Refining a helical minibinder against a DUF6088 family protein

The target, a DUF6088 family protein from Pseudomonadota (possibly one domain of it), has the sequence: MKNISESCFYFIAGHGKGWAFSPSDLAGRFSRQQADNLLSDLTWQGKIRRVARGMYDYPRYSELLQMTLAPDIAEVAAAYARKFGWRIEVSGESALNLLGVSTQV

The starting binder, 91 residues long, is: NKILRKIERLLKILEERIKKLYKRNPKKAEEYSKIKENHKKAVKKVAKQGDTEETKKELIKILKILIQTLLNFVFEENPGDLEKKIKKVLQ

The site is largely hydrophobic. The binder's second helix and the start of its third lie against a target loop bearing Leu64, Leu65, Met67 and Leu69. The third helix continues past target Ile73 and Leu99, while the fourth covers target Ala77, Tyr80, Phe84 and Trp86. Nothing here was tested at the bench: all structures and effects on binding are computed. Each round mutates the template, meaning the best binder so far, and is judged against it.

The first round makes H39F and V89Y. Binder His39 rests on target Leu65, and binder Val89 on target Leu98. The variant scores above the starting design and becomes the template. The phenylalanine reaches target Met67 as well as Leu65, and the tyrosine keeps the Leu98 contact. More nonpolar surface against these greasy side chains is a plausible reason, though either mutation could be responsible.

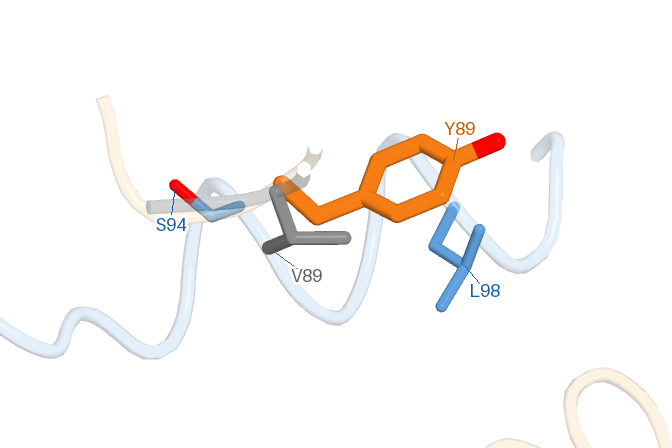
V89Y near target Ser94 and Leu98, with the old side chain gray, the new one orange and target residues blue. Only one of the repeated predictions is pictured each time, with dashes for its possible hydrogen bonds; the text follows the consensus of the predictions, so the two can differ.

Next come V74M and E83H. Binder Val74 only grazes target Leu99, while binder Glu83 lies against target Tyr80 and Phe84. This pair scores above the template, and both are carried forward. The methionine reaches target Ser102, and the histidine adds target Trp86 to the two rings already touched. A histidine ring probably suits this aromatic cluster better than a carboxylate, but its share of the gain is not isolated.

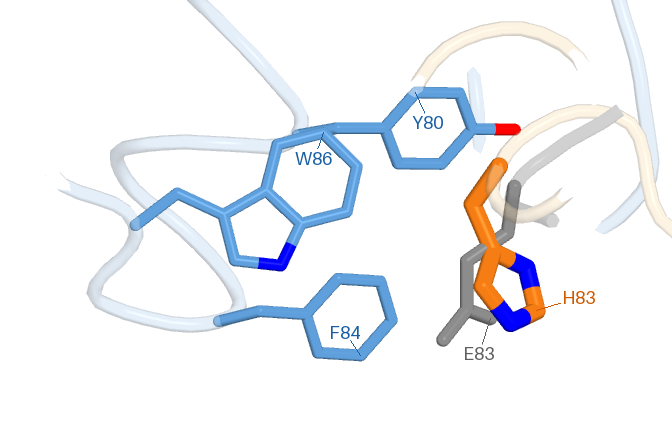
E83H beside target Tyr80, Phe84 and Trp86.

Round three pairs L71R with F75V. Both binder residues touch target Ile73, and the leucine also meets target Leu98. The result scores far below the template. The arginine forms a salt bridge with target Glu93, but the binder moves and its Gln68 loses a hydrogen bond to the backbone of target Ile73. The valine still touches that isoleucine, though presumably it covers much less than the ring did.

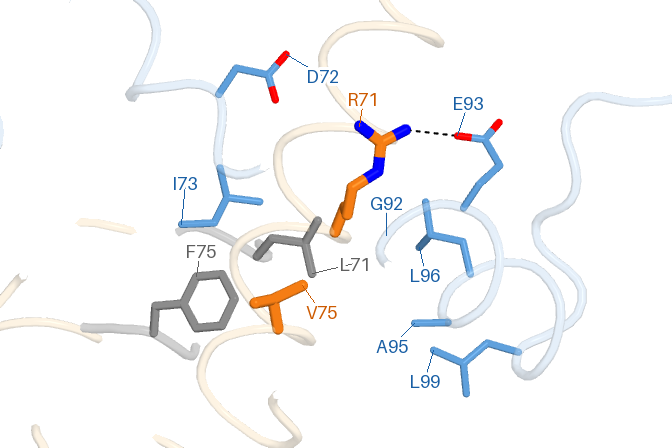
L71R and F75V with target Ile73, Glu93, Leu96 and Leu99.

F39L and V46I both fall in the second helix, where binder Phe39 spans target Leu65 and Met67 and binder Val46 touches target Leu64. Together they score far below the template. The new leucine keeps only Leu65, and the isoleucine finds no lasting partner. A looser hold on the target loop may contribute, although these small changes hardly explain so large a drop.

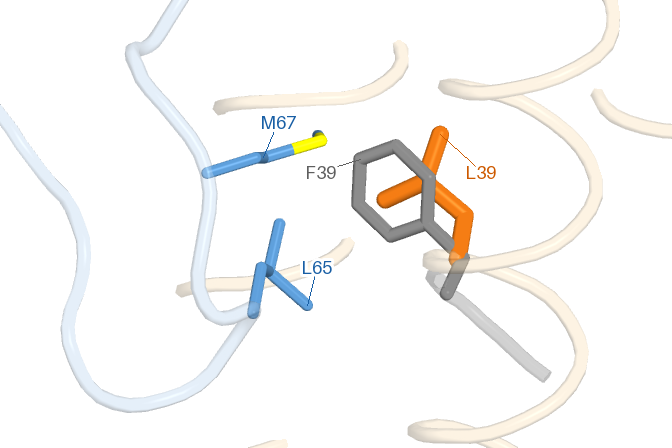
F39L against target Leu65 and Met67.

In the fourth helix, L82V and K87A shorten binder Leu82, which touches target Ala52 and Tyr80, and binder Lys87, which lies along target Trp86. The variant scores below the template. The alanine still meets the tryptophan, but the valine falls out of contact, the binder shifts, and its Ile86 leaves target Tyr80. Position 82 seems to need leucine's reach.

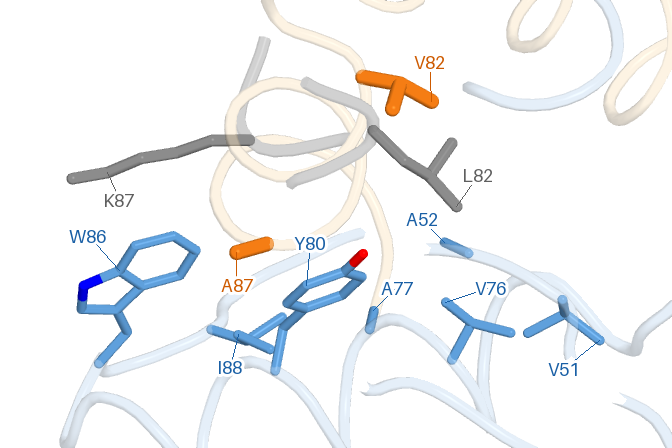
K87A and L82V near target Ala52, Tyr80 and Trp86.

Round six combines R17F, I62N, I86V and Y89E. Binder Arg17 has no regular partner; binder Ile62 touches target Leu64, binder Ile86 sits on target Val76, Ala77 and Tyr80, and binder Tyr89 meets target Leu98. The combination scores far below the template, and the binder can no longer be placed reliably. Putting an amide and a carboxylate against leucines is a likely cost, since both would give up water without gaining a polar partner.

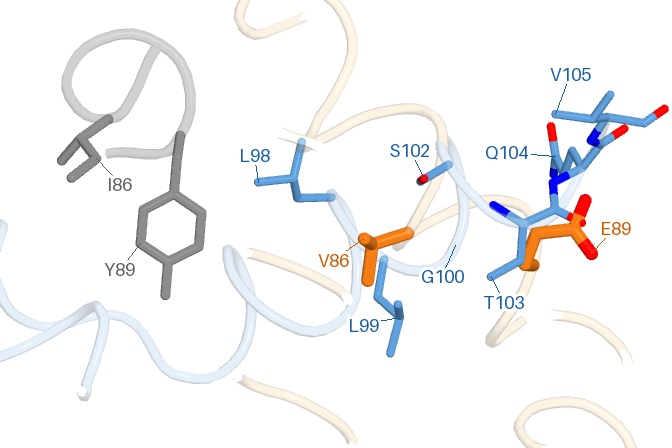
I86V and Y89E, with the variant laid onto the earlier pose, shown with target Leu98, Leu99 and Val105.

I35V and I67V each remove one methyl group, from binder Ile35 against target Met67 and from binder Ile67 against target Leu99. This variant scores level with the template, which stays as it is. The first valine retains Met67 and the second now meets target Leu96, so both sites appear to tolerate a slightly smaller nonpolar residue.

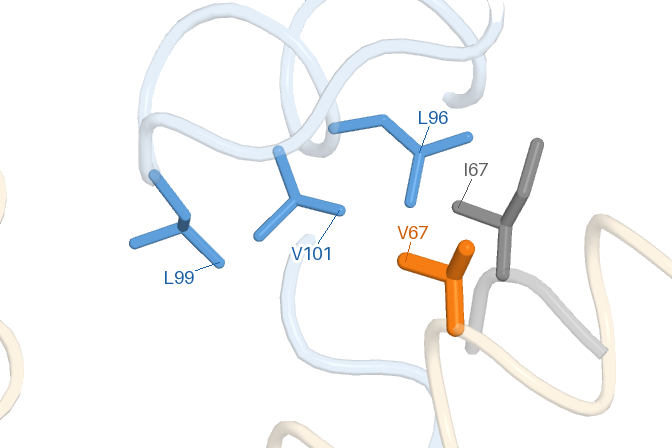
I67V among target Leu96, Leu99 and Val101.

Round eight makes I65V and L71R. Binder Ile65 sits between target Leu65 and Leu69, and binder Leu71 touches target Ile73 and Leu98. The pair scores far below the template. The valine keeps both leucines, but the arginine only brushes target Ile73 and Val101. The binder moves, again losing the hydrogen bond from its Gln68 to the Ile73 backbone. A charged group with no good partner may be part of the cost.

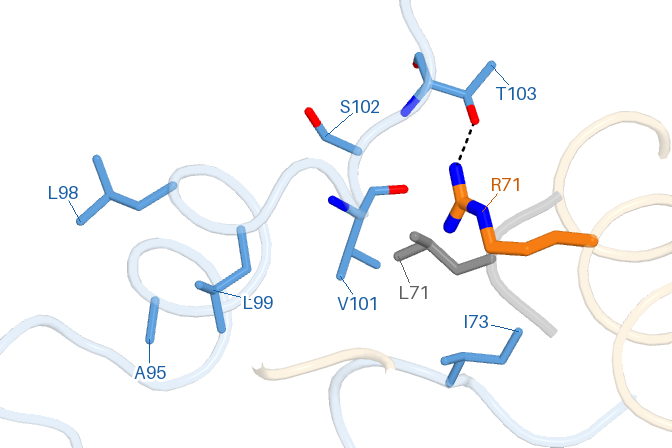
L71R near target Ile73, Leu99 and Val101.

Round nine brings F39H, L71R, N72F and Y89V, the first and last restoring starting residues. Binder Phe39 touches target Leu65 and Met67, binder Leu71 touches target Ile73 and Leu98, and binder Tyr89 also meets Leu98. Binder Asn72 lies against target Ala70 and Pro71, hydrogen bonding to the proline's backbone. The variant scores above the template and replaces it, with all four mutations kept.

The binder settles into a new position. Its Arg71 now lies along target Ile73 and hydrogen bonds to the backbone of target Asn97 and Leu99, whose carbonyls would be natural partners for a guanidinium group. Binder Phe72 covers target Val51, Pro71 and Ile73, binder Val89 meets target Ala95 and Leu96, and binder His39 keeps target Leu65. Since L71R appeared in two poor variants, its value probably depends on context. The new ring next door may seat the helix so that the arginine can reach the backbone, though no variant tests that alone.

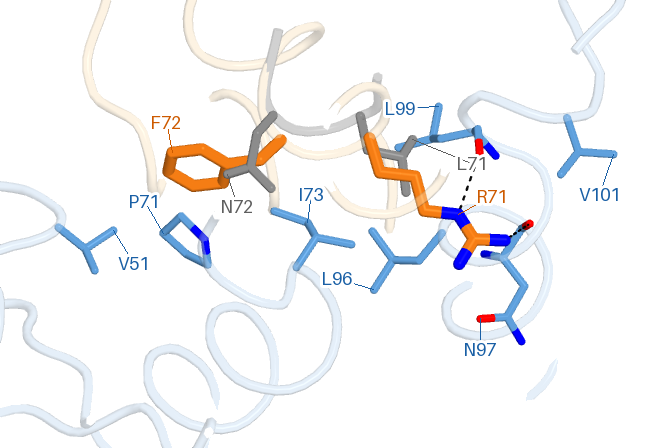
L71R and N72F with target Val51, Pro71, Ile73, Asn97 and Leu99.

A42S and L70F follow. Binder Ala42 sits against target Leu65, and binder Leu70 just skims target Gly100. The design scores far below the template, with no trustworthy placement on the target. A hydroxyl pressed against leucine could be unfavorable, as could a bulky ring at position 70, but the contacts cannot settle it.

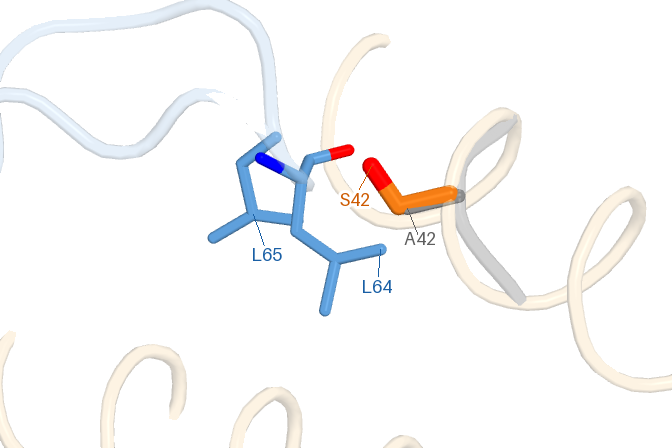
A42S beside target Leu64 and Leu65, with the variant laid onto the earlier pose.

L10F and F75W enlarge two binder residues: Leu10, which grazes target Gly100, and Phe75, which touches target Ile73, Leu96 and Leu99. They score far below the template. The new phenylalanine remains peripheral, the tryptophan keeps only Ile73, and binder Arg71 loses its backbone hydrogen bonds. The indole may fit this spot poorly and unsettle the arginine one helical turn away.

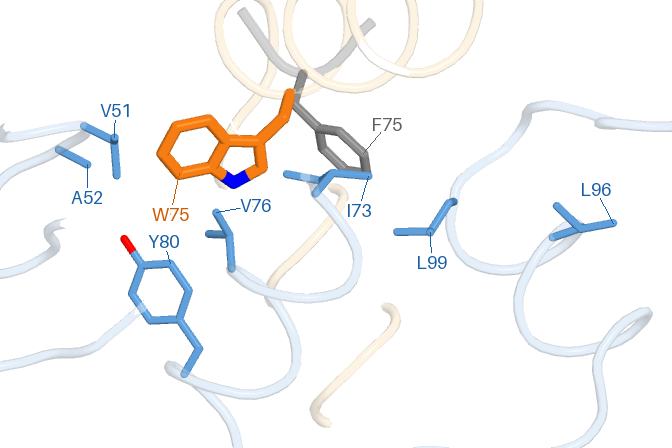
F75W near target Ile73, Tyr80, Leu96 and Leu99.

Round twelve tries I86V and K87G. Binder Ile86 touches target Ile73, Ala77 and Tyr80, and binder Lys87 rests on target Trp86. The outcome is a score below the template's. The binder slides, bringing the valine to target Trp86 and Ile88, while the glycine makes little contact and binder Arg71 loses its backbone bonds. Lost side-chain bulk and glycine's poor helix propensity could both contribute.

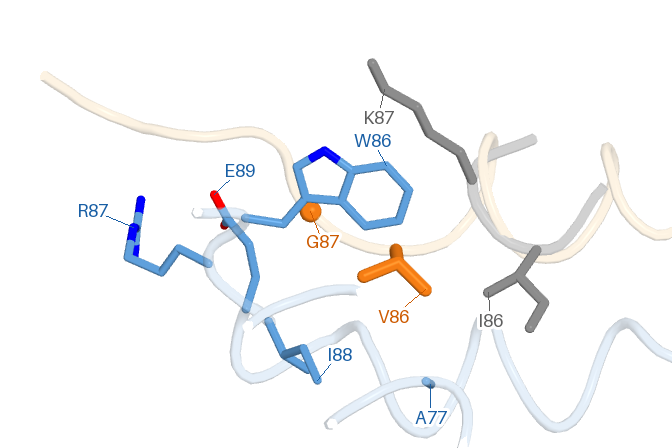
I86V and K87G near target Ala77, Trp86 and Ile88, with the old binder laid onto the new pose.

Then come I65V and F75D. Binder Ile65 lies between target Leu65 and Leu69, and binder Phe75 against target Ile73, Leu96 and Leu99. This variant scores far below the template and yields no dependable docking. Aspartate among three aliphatic side chains is the obvious suspect, although I65V was also part of an earlier large drop.

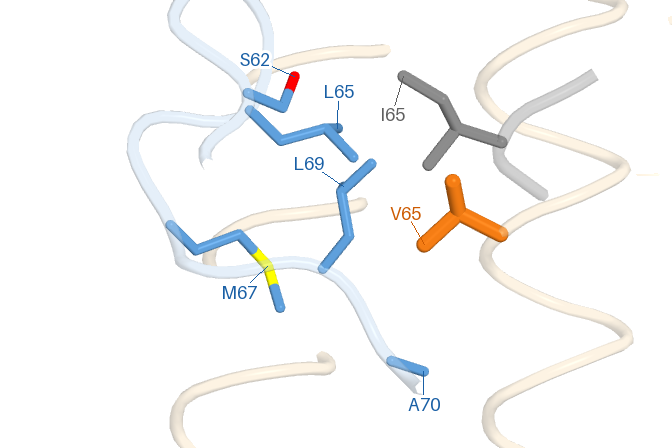
I65V with target Leu65, Met67 and Leu69.

Round fourteen makes I35T, R71N, G80P and H83Y. Binder Ile35 touches target Met67, binder Arg71 bonds to the backbone of target Asn97 and Leu99, binder Gly80 sits in a loop without steady contact, and binder His83 meets target Tyr80 and Phe84. The set scores far below the template. The threonine keeps Met67, the proline stays clear, and the tyrosine retains only Tyr80. The asparagine makes only glancing contacts and is probably too short to replace the arginine's bonds.

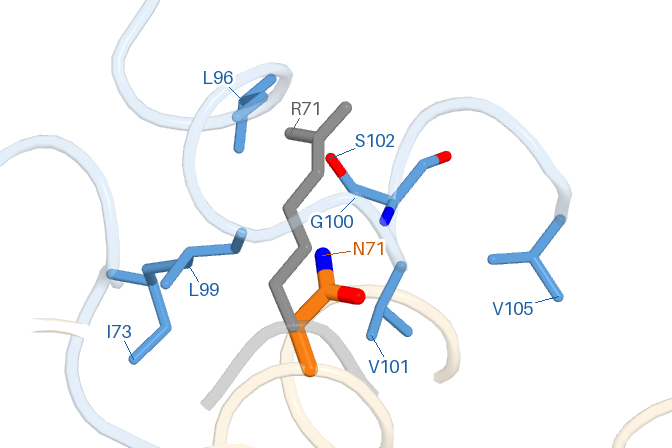
R71N near target Ile73, Leu96, Leu99 and Val101.

R71L and H83Y revisit two of those positions, the arginine with its bonds to the target backbone and the histidine against target Tyr80 and Phe84. The pair scores far below the template. The tyrosine holds both rings and adds target Trp86. The leucine touches target Ile73 and Leu99 but cannot hydrogen bond through its side chain, and binder Gln68 loses its bond to the backbone of target Ala70. The missing polar contacts are the likelier cause, though the tyrosine cannot be excluded.

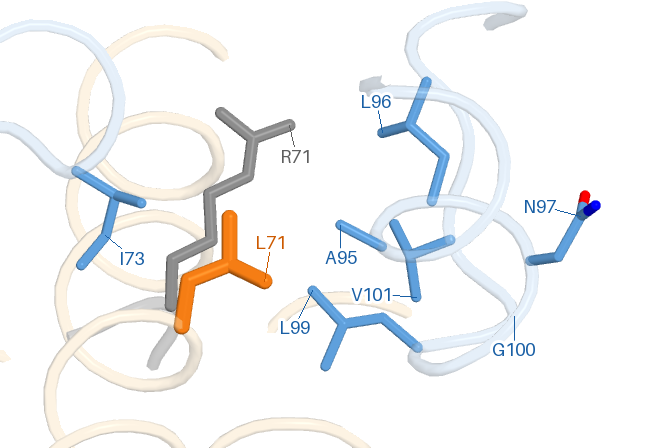
R71L with target Ile73, Asn97 and Leu99.

Round sixteen pairs R71K with V89D. Binder Arg71 holds the backbone of target Asn97 and Leu99, and binder Val89 touches target Ala95 and Leu96. Their replacement scores far below the template. The binder shifts, the lysine lies on target Ile73 and Leu96 without those hydrogen bonds, and the aspartate loses contact. Positive charge alone apparently cannot stand in for guanidinium, and an acid seems ill suited to position 89.

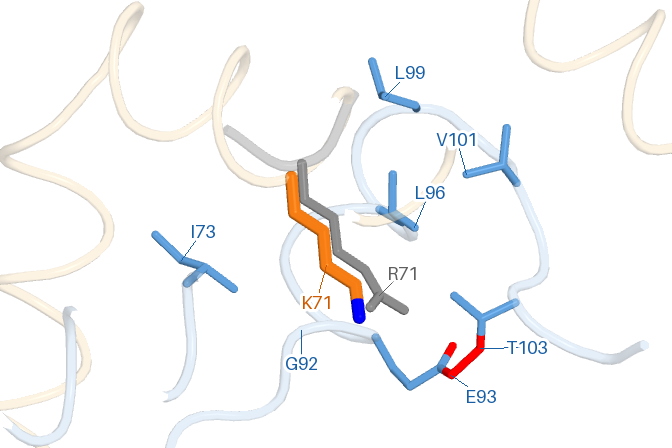
R71K near target Ile73, Glu93, Leu96 and Leu99.

I13T and I65W alter binder Ile13, which touches target Val105, and binder Ile65, between target Leu65 and Leu69. The variant scores about even with the template and is not adopted. The threonine lets go, while the tryptophan keeps both leucines and adds target Ser62 and Leu64. Binder Asn38 also gains hydrogen bonds to the loop's backbone. There seems to be room for a large ring here, though gain and loss may cancel.

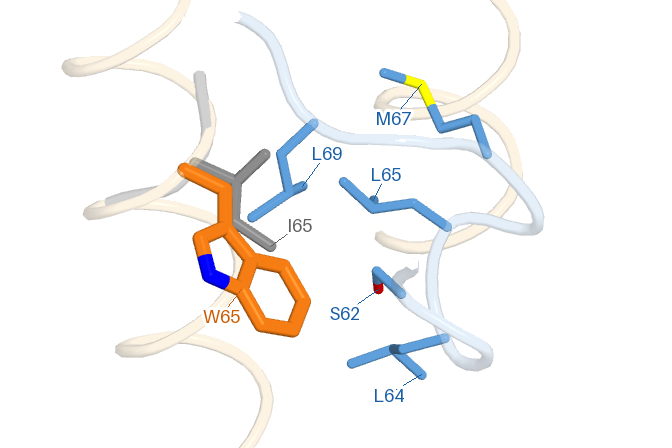
I65W against target Ser62, Leu64, Leu65 and Leu69.

Round eighteen combines H39V, I65M, T69I and L90H. Binder His39 and Ile65 share target Leu65, binder Thr69 grazes target Ala70, and binder Leu90 nestles among target Trp86, Ile88, Gly92 and Leu96. The variant scores below the template. The first three replacements all touch the target loop, but the histidine only skims the surface. The binder moves, and its Arg71 trades target Asn97 for a salt bridge with target Glu93. A polar ring in place of the well-enclosed leucine is a plausible trigger.

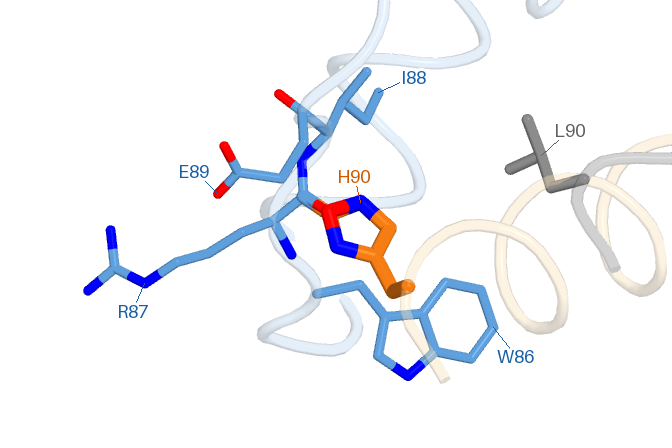
L90H near target Trp86 and Ile88, with the old binder laid onto the new pose.

R71A and L82K replace binder Arg71, bonded to the backbone of target Asn97 and Leu99, and binder Leu82, which touches target Ala52 and Tyr80. The design scores far below the template. The alanine keeps only target Ile73, and the lysine scarcely reaches Tyr80. Losing a polar anchor and a hydrophobic contact together would account for the drop.

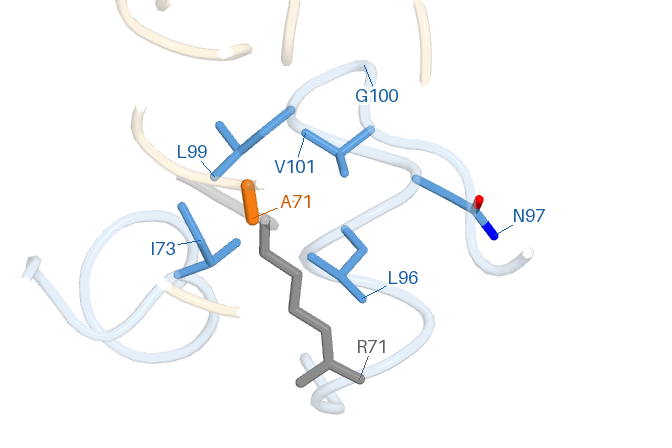
R71A near target Ile73, Asn97 and Leu99.

The best design overall is the one from round nine, which carries L71R, N72F, V74M and E83H. It scores far above the start, and its interface is predicted with confidence. Its sequence is: NKILRKIERLLKILEERIKKLYKRNPKKAEEYSKIKENHKKAVKKVAKQGDTEETKKELIKILKILIQTLRFFMFEENPGDLHKKIKKVLQ

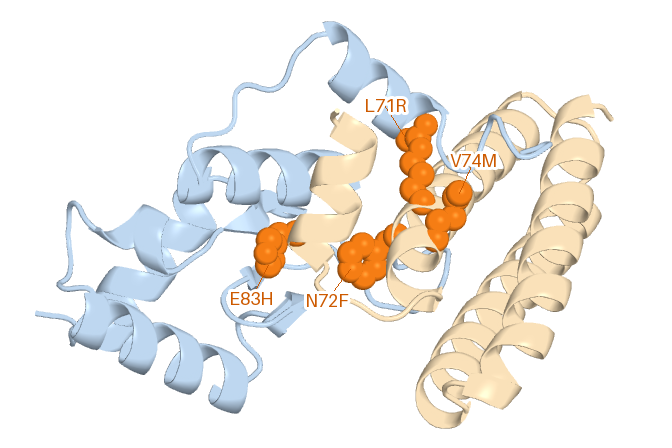
The final complex, with the target pale blue, the binder pale orange and side chains that differ from the start as orange spheres.

The predictions favor a broad hydrophobic interface with well-placed hydrogen bonds to the target backbone, bearing in mind that every mutation was tested in company. At the center, they favor phenylalanines at binder positions 72 and 75 around target Ile73, with Arg71 reaching the backbone of target Asn97 and Leu99 and binder Gln68 bonding to that of target Ala70. The arginine scored well only alongside Phe72, and in that setting every variant replacing it scored far lower. Its salt bridge to target Glu93 appeared only in poorer designs.

On the binder's fourth helix, the predictions favor Leu82, Ile86 and Leu90 as full-sized aliphatic residues, His83 against the target's aromatic cluster, and an uncharged residue at 89. Facing the target's leucine-rich loop, binder position 65 accepts isoleucine or tryptophan, and 39 histidine or phenylalanine. The changes to avoid, by the same predictions, are acids at binder positions 75 and 89, smaller or larger substitutes for Phe75, valine at 65, 82 or 86, and polar groups where the binder rests on the target's leucines.